# A Minibinder on Prefoldin Subunit 4: Strand, Loop and Helix

The target is prefoldin subunit 4 from Piroplasmida.

Target sequence: MDYEVSEEDHKKIIEFSLLHNKKLNLEQKLKLLKHEKNLLNDAQDEIIISLNTPLFHIGECFMKLTDEELELELKDKSEKLDTEIEKLTNSLQENIKESSNLKAQLYNKFGNRINLDS

Starting minibinder sequence: SDLYVPVQLLPSDDPDNDVYRGRVELASGREITFLVRAPRGQSERAFRAALISALIEEIIRLNQ

Predicted starting complex, target first:
């Protein structure tokens, strides 16, 4: 039972390899964005705790930063990160779906003669 | 509840911006210093937003 690799099959194997590389890139970007989100959350906690601590301002020029202004800027940064994380998460889910479909097609045709799990 | 940030104008050769150093002591005792590059003619509200953004980004940078 010899099977020939058609041009279409070759294109599918190339497409799967491209999807795998894209998956790795998306996973790395998501890891970095989620870490950045954690750092933003930690920064928010540090800043909010400081709003409840008296500050002494003697002999220097100061800018007064209200809690409303601080919360607005923190919210803006958080929303931008959440939007990008959601965008990349959706792209990763579509990648996984497409890869699984191609993997199933190739394994149905070639069985254990190929290995796509690396 | 307000945060008071000492700011200091620094020498700069930038034709369009002034450069400020902000300093904040957080409740943890941690002292954060950061730079703000601010266009001349910017509103006070826009400057305060830039100050807040620079503080946030410096805390993030230090915690990486």
């Amino acid at each position: 039972m010899d099977y020939e690799v058609s041009e279409e099959d070759h294109k599918k194997i190339i497409e799967f390899s491209l999807l795998h590389n894209k998956k790795l890139n998306l996973e790395q970007k998501l890891k970095l964005l989620k870490h950045e989100k954690n750092l933003l959350n930690d920064a928010q906690d540090e800043i909010i705790i400081s709003l409840n601590t008296p500050l002494f301002h003697i002999g220097e020029c100061f800018m007064k930063l209200t809690d409303e202004e601080l919360e607005l800027e923190l919210k803006d940064k958080s929303e931008k990160l959440d939007t990008e994380i959601e965008k990349l998460t959706n792209s990763l889910q579509e990648n996984i779906k497409e890869s699984s479909n191609l993997k199933a097609q190739l394994y149905n045709k070639f069985g254990n003669r190929i290995n796509l799990d690396s | 509840s307000d945060l008071y940030v000492p700011v200091q104008l620094l020498p700069s050769d930038d034709p369009d911006n002034d450069v400020y150093r902000g300093r904040v002591e957080l409740a943890s005792g941690r002292e954060i210093t950061f730079l703000v590059r601010a266009p001349r003619g910017q509103s006070e509200r826009a400057f305060r937003a830039a100050l807040i953004s620079a503080l946030i980004e410096e805390i993030i940078r230090l915690n990486q």

Every structure and binding effect described here is a computer prediction; none has been measured in a laboratory.

## The strands and the loop beside them

The first variant carries a single mutation, E25G, on the binder's second strand. Predicted binding is essentially unchanged, and the starting design remains the running best. Glu25 only grazes the target's Leu55, and Gly25 does the same. With so little contact at stake, removing the charged side chain probably costs little.

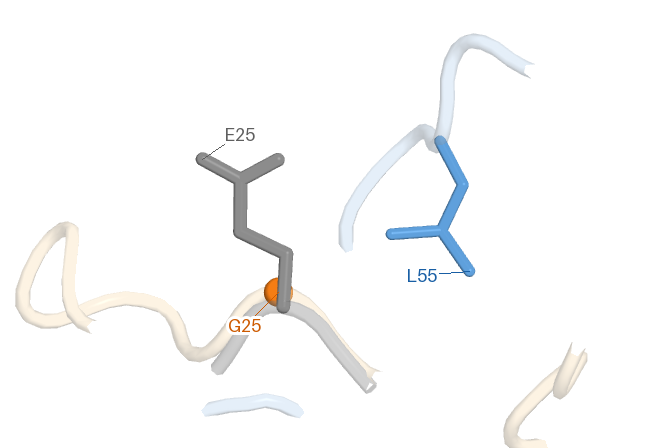
Close-up of E25G, with the old side chain in gray, the new one in orange and the target's Leu55 in blue. The close-ups each come from a single predicted structure, whose polar contacts are dashed; the description keeps to bonds found in a majority of the models.

The next variant joins D2Y/L26E/L51E, touching both strands and the helix. It is predicted to be strongly damaging and is set aside. In the running best, Asp2 pairs with the target's Lys64, Leu26 rests against Glu46, and Leu51 sits against Met63 and Leu65. The variant's own placement is too uncertain for its contacts to be read. One plausible reason for the loss is that L51E puts a charge where a nonpolar side chain met nonpolar neighbors, but the three mutations are not separated.

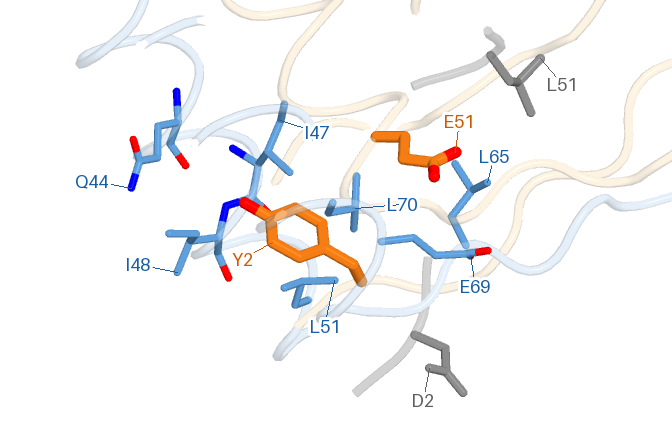
Close-up of D2Y and L51E, with the variant laid onto the earlier design's pose, near the target's Gln44, Ile47, Ile48, Leu51, Leu65, Glu69 and Leu70.

P6E, on the binder's first strand, is tested alone. It brings a large predicted gain and becomes the running best. Pro6 lies against the target's Phe62, and so does Glu6. Elsewhere, binder Ala27 now meets Thr53, and the Arg48 side chain hydrogen-bonds to the backbone of Lys64. Against that, Ser1 no longer touches Leu51, Leu3 loses its packing against Leu65, and Arg23 gives up its salt bridge with Glu60. This mixed exchange does not explain so large an effect.

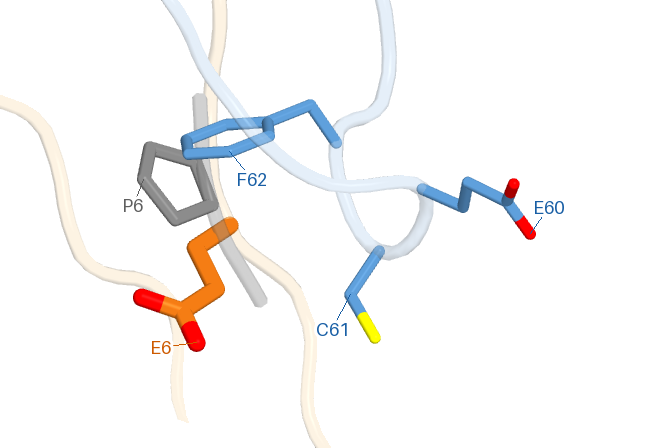
Close-up of P6E with the target's Glu60, Cys61 and Phe62.

## Along the helix

D2S/E57D/I60M combines one strand mutation with two on the helix. The variant is predicted to stabilize the complex and becomes the running best. Ser2 still touches the target's Lys64 but cannot keep the salt bridge Asp2 made. Asp57 holds the salt bridge to Lys77, though without Glu57's packing. Met60 keeps Ile60's contacts with Leu39 and Leu40 and adds Glu36. That wider nonpolar coverage may help, but the gain belongs to the three mutations together.

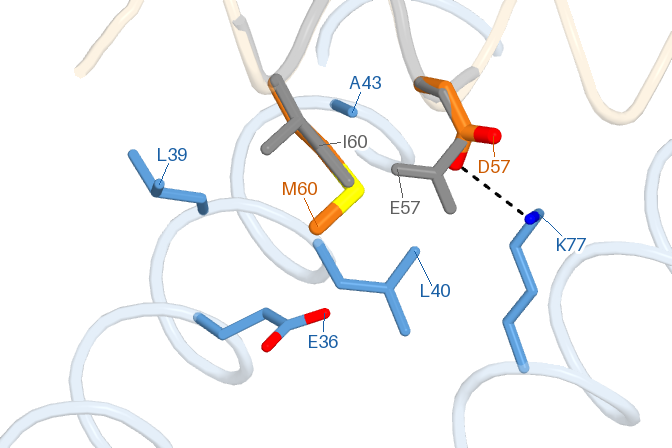
Close-up of I60M and E57D with the target's Glu36, Leu39, Leu40, Ala43 and Lys77.

F47W/R48K/I59P changes three helix residues. A large predicted loss follows, so the running best stands. Trp47 still rests against the target's Met63, as Phe47 did. Lys48 keeps Arg48's salt bridge with Glu69, its contact with Met63 and its hydrogen bond to the backbone of Lys64, and also reaches Leu65. Pro59 holds on to Ala43 but loses Ile47, and binder Asn63 loses its hydrogen bond to Glu46. Proline tends to disrupt helices, which makes I59P a likely contributor, though not a proven one.

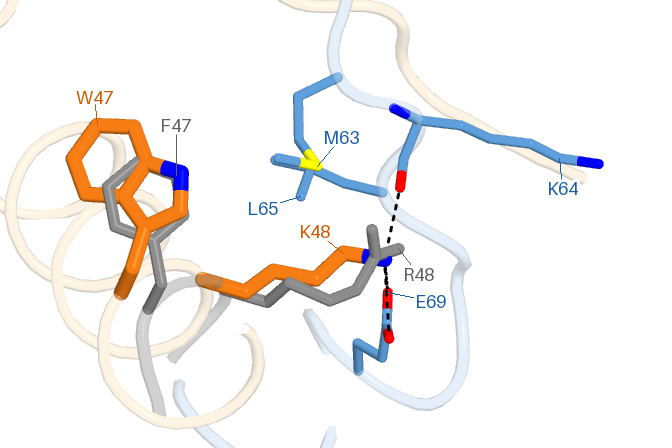
Close-up of R48K and F47W with the target's Met63, Lys64, Leu65 and Glu69.

S2D/L51Y/I52L follows. Predicted binding is about the same, and the mutations are not carried forward. Asp2 regains a salt bridge with the target's Lys64, with no overall benefit. Tyr51 covers Met63 as well as Leu65, where Leu51 had met only Leu65. Leu52 touches the same four residues as Ile52: Leu65, Glu69, Leu70 and Glu73. The helix swaps keep largely nonpolar surfaces in place, which may be why the combination is tolerated.

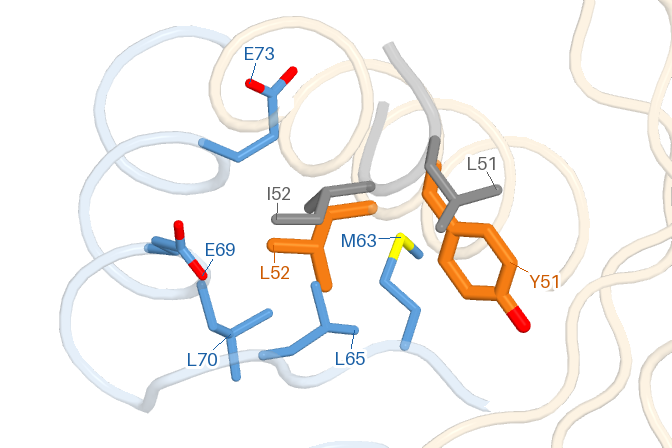
Close-up of I52L and L51Y with the target's Met63, Leu65, Glu69, Leu70 and Glu73.

S2D/I56D/Q64E brings acidic residues to three positions. The combination is predicted to destabilize the complex severely, and the running best is kept. Asp2 again pairs with the target's Lys64. Ile56 lies against Glu73, Leu74 and Lys77; Asp56 loses Glu73, picks up Ile47 and forms a salt bridge with Lys77. Glu64 settles against Leu39, which Gln64 only brushes. A charge at position 56, beside the nonpolar Leu74, is a reasonable suspect, since S2D also appears in the preceding, neutral combination.

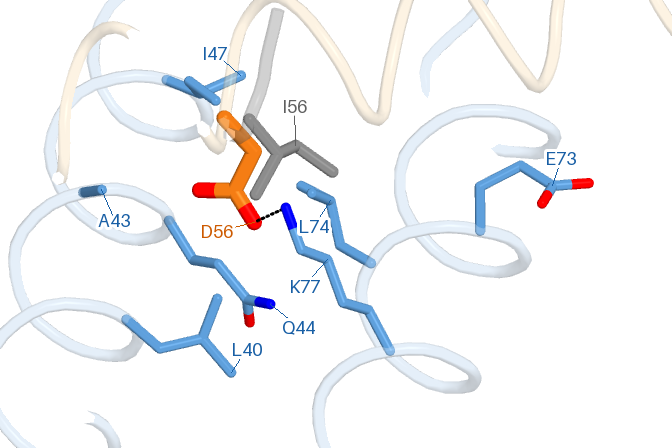
Close-up of I56D with the target's Leu40, Ala43, Gln44, Ile47, Glu73, Leu74 and Lys77.

M60W/N63A/Q64Y alters the end of the helix and the tail after it. Predicted binding is greatly reduced, and the variant is dropped. Trp60 keeps the target's Glu36 and Leu39 but loses Leu40. Asn63 hydrogen-bonds to Glu46, whereas Ala63 merely grazes Leu39. Tyr64 makes only slight contact with Leu39 and Asp42. Alanine's side chain cannot form a hydrogen bond, so N63A may be part of the problem, but the mutations are not isolated.

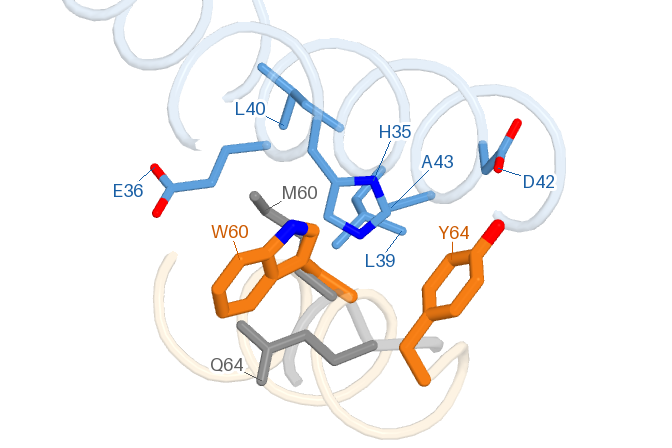
Close-up of M60W and Q64Y with the target's His35, Glu36, Leu39, Leu40, Asp42 and Ala43.

## Where strand and helix meet the target

V5S/I52L/N63A spans the first strand and the helix. It is predicted to be strongly damaging, leaving the running best in place. The binder shifts on the target. Val5 rests against Leu65 and pairs backbone to backbone with Met63; Ser5 instead sits by Phe56 and pairs with His57. Leu52 keeps all of Ile52's contacts, while Ala63 has no lasting one. Small, polar serine is a poor substitute for valine beside Leu65, which may contribute to the shift, as may the loss of Asn63's hydrogen bond.

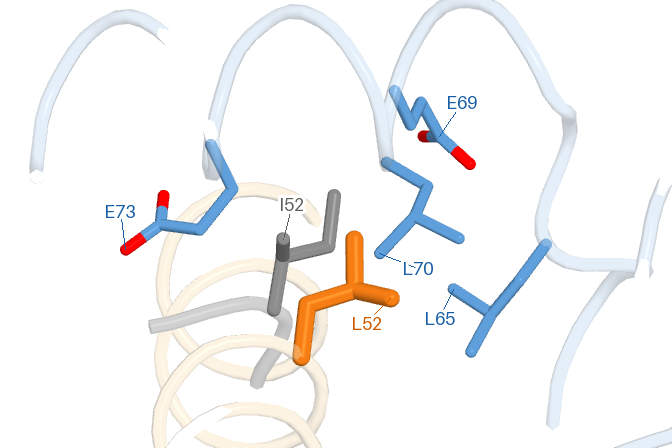
Close-up of I52L with the target's Leu65, Glu69, Leu70 and Glu73.

Y4E/Q8E/I52A also links strand and helix. The variant yields a predicted gain and becomes the running best. Glu4 keeps Tyr4's contacts with the target's His57, Phe62 and Lys64 and adds a hydrogen bond to His57. Neither Gln8 nor Glu8 has a steady contact. Ala52 retains only Glu73 of Ile52's four partners, while binder Leu3 gains Ser50 and Leu51. An acidic residue near Lys64 is a sensible charge match, but the separate effects of the three mutations remain unknown.

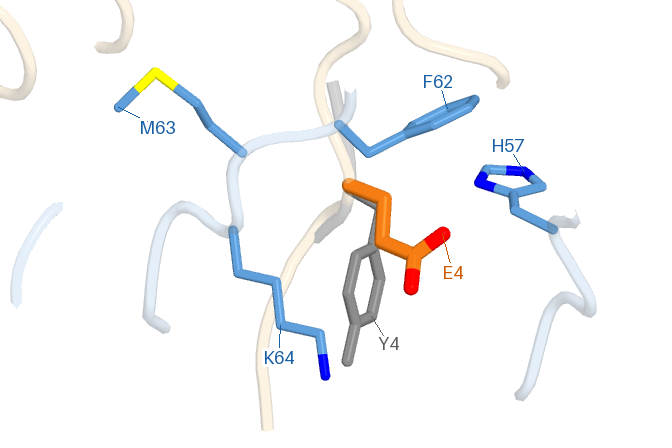
Close-up of Y4E with the target's His57, Phe62, Met63 and Lys64.

E6M/M60I/N63Q comes next. The predicted loss is large, and nothing is carried forward. Met6 lies more firmly against the target's Phe62 than Glu6, which only skims Cys61 and Phe62. Ile60 keeps Leu39 and Leu40 but loses Glu36. Gln63 brushes Leu39, Asp42, Ala43 and Glu46 without the hydrogen bond Asn63 makes to Glu46. That missing polar contact may matter, though any of the three could be responsible.

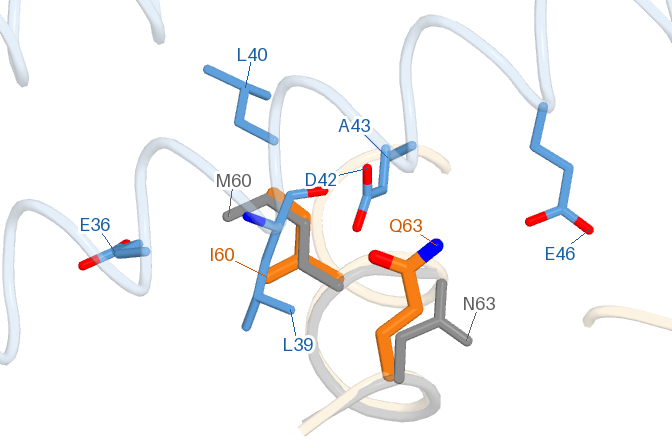
Close-up of M60I and N63Q with the target's Glu36, Leu39, Leu40, Asp42, Ala43 and Glu46.

L3Q/E25D/A27L works on both strands and the neighboring loop. This combination, too, is predicted to be strongly damaging, and the running best holds. Gln3 keeps the backbone pairing with the target's Leu65 but loses Leu3's packing against Ser50, Leu51 and Leu70. Asp25 touches Leu55 only lightly, much like Glu25. Leu27 keeps its backbone hydrogen bond to Ser50 but gives up Ile49 and Thr53. Polar glutamine probably suits the leucines less well than Leu3 does, although A27L could also contribute.

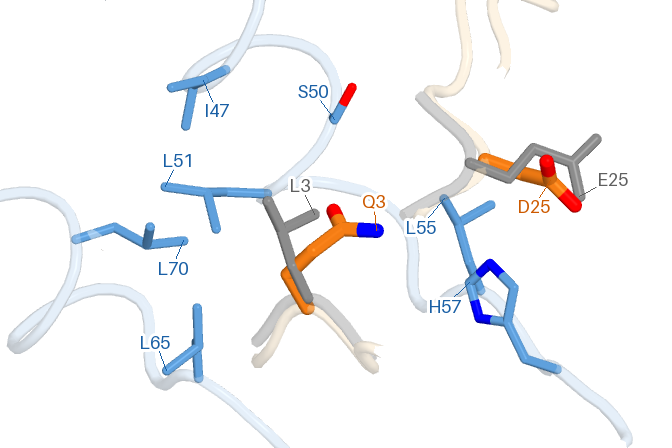
Close-up of L3Q and E25D with the target's Ile47, Ser50, Leu51, Leu55, His57, Leu65 and Leu70.

## The first strand and its neighbors

E6R is tested alone. Predicted binding is reduced, and Glu6 stays. Arg6 rests against the target's Phe62, where Glu6 makes only light contact, and binder Ser2 regains Lys64. The variant therefore appears to touch more of the target while ranking lower. The contacts do not explain the loss.

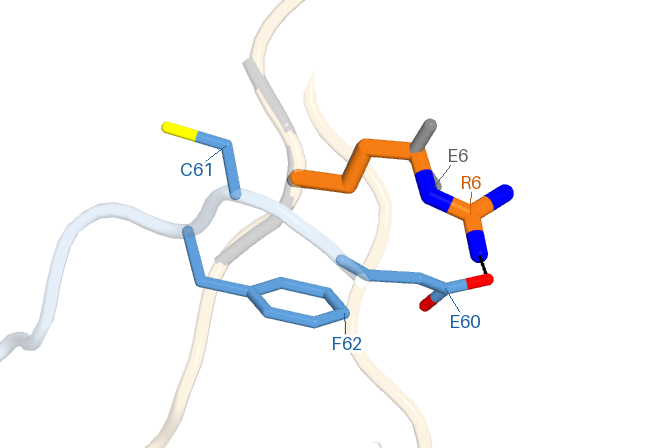
Close-up of E6R with the target's Glu60, Cys61 and Phe62.

S2D/E6R/I56L includes that same arginine. The variant suffers a large predicted loss and is rejected. Arg6 now forms a salt bridge with the target's Glu60 as well as meeting Phe62. Asp2 lies against Lys64, and Leu56 keeps Ile56's contacts with Glu73, Leu74 and Lys77 while adding Ile47. Binder Leu3, however, loses Ser50 and Leu51. E6R is unfavorable on its own, so it probably contributes here, but what makes the combination worse is unclear.

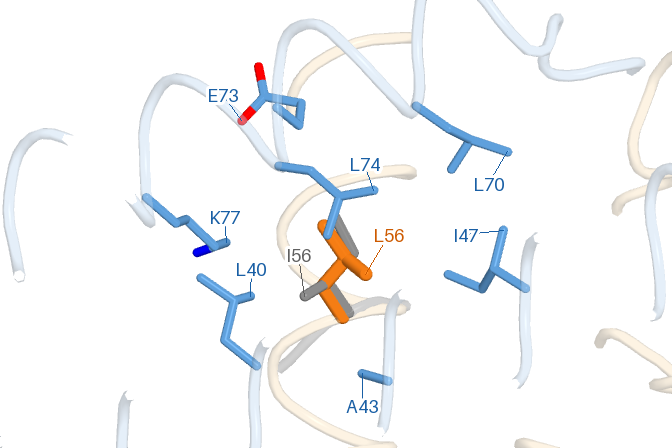
Close-up of I56L with the target's Leu40, Ala43, Ile47, Leu70, Glu73, Leu74 and Lys77.

V5R/E25D/Q64L returns to the middle of the first strand. It is predicted to destabilize the complex strongly, and the running best is retained. The binder shifts again. Arg5 has no steady contact, losing both Val5's packing against the target's Leu65 and its backbone pairing with Met63. Leu3 loses its backbone pairing with Leu65, and Ser1 its pairing with Asp67. Leu64 does gain Leu39. Charged arginine is a poor match for nonpolar Leu65, a likely factor in the loss.

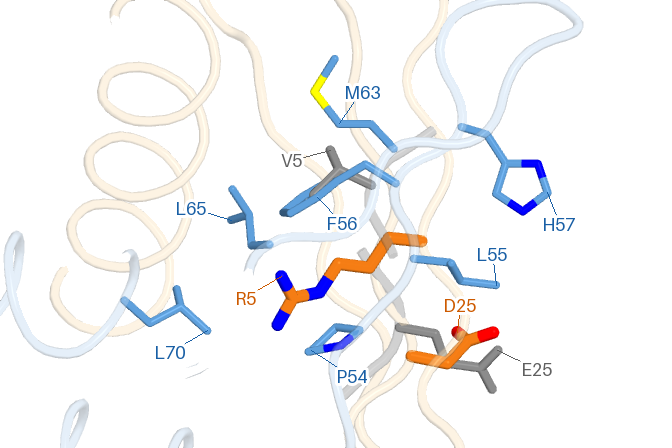
Close-up of V5R and E25D with the target's Pro54, Leu55, Phe56, His57, Met63, Leu65 and Leu70.

V5F tests the same position alone. Predicted binding is about the same, so Val5 is kept. Phe5 still rests against the target's Leu65 and pairs through its backbone with Met63, now also with Phe62. Binder Glu4 gains a salt bridge with Lys64. Phenylalanine and valine are both nonpolar, which may explain why the larger ring is tolerated.

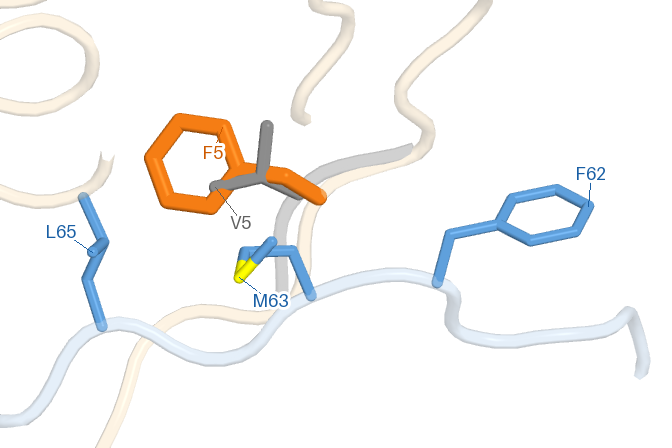
Close-up of V5F with the target's Phe62, Met63 and Leu65.

## The final complex

The overall best is the Y4E/Q8E/I52A variant, which also carries the earlier P6E and D2S/E57D/I60M. It is predicted to bind far better than the starting design.

Final minibinder sequence: SSLEVEVELLPSDDPDNDVYRGRVELASGREITFLVRAPRGQSERAFRAALASALIDEIMRLNQ

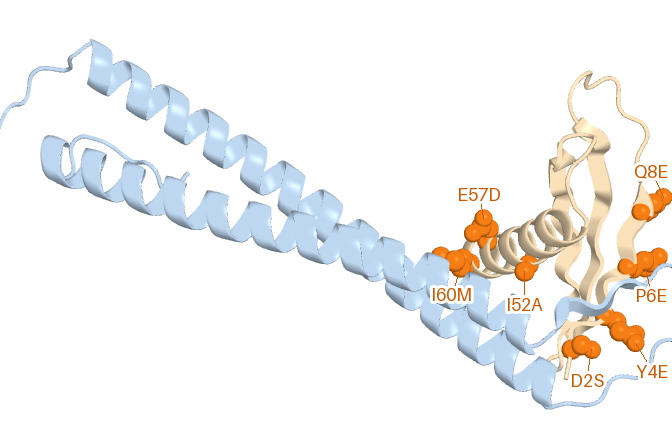
The whole final complex, with the target in pale blue, the binder in pale orange and the side chains that differ from the start as orange spheres.

## What this target wants from a binder

The predictions favor a first strand that pairs with the target's backbone from Cys61 to Asp67. Position 5 needs a nonpolar side chain: valine and phenylalanine do equally well, while the variants with serine or arginine fare badly. Leucine suits position 3, beside Leu51 and Leu70. Glutamate is favored at position 6 over proline and arginine, for reasons the contacts leave open. At position 4 it belongs to a favorable combination and lies near His57 and Lys64.

On the helix, position 56 appears to want a nonpolar residue; the aspartate variant does poorly, and leucine is untested alone. An acidic residue at 57 can pair with Lys77, and a basic one at 48 with Glu69. Methionine at 60 covers Glu36, Leu39 and Leu40. Asn63 is worth keeping for its bond to Glu46, since every variant replacing it ranks far lower, though always alongside other mutations. Position 52 is more permissive, as leucine and alanine both occur in variants that hold up.

The things to avoid are charge or polarity against the nonpolar patches, proline within the helix, and the assumption that an added contact or salt bridge must improve predicted binding.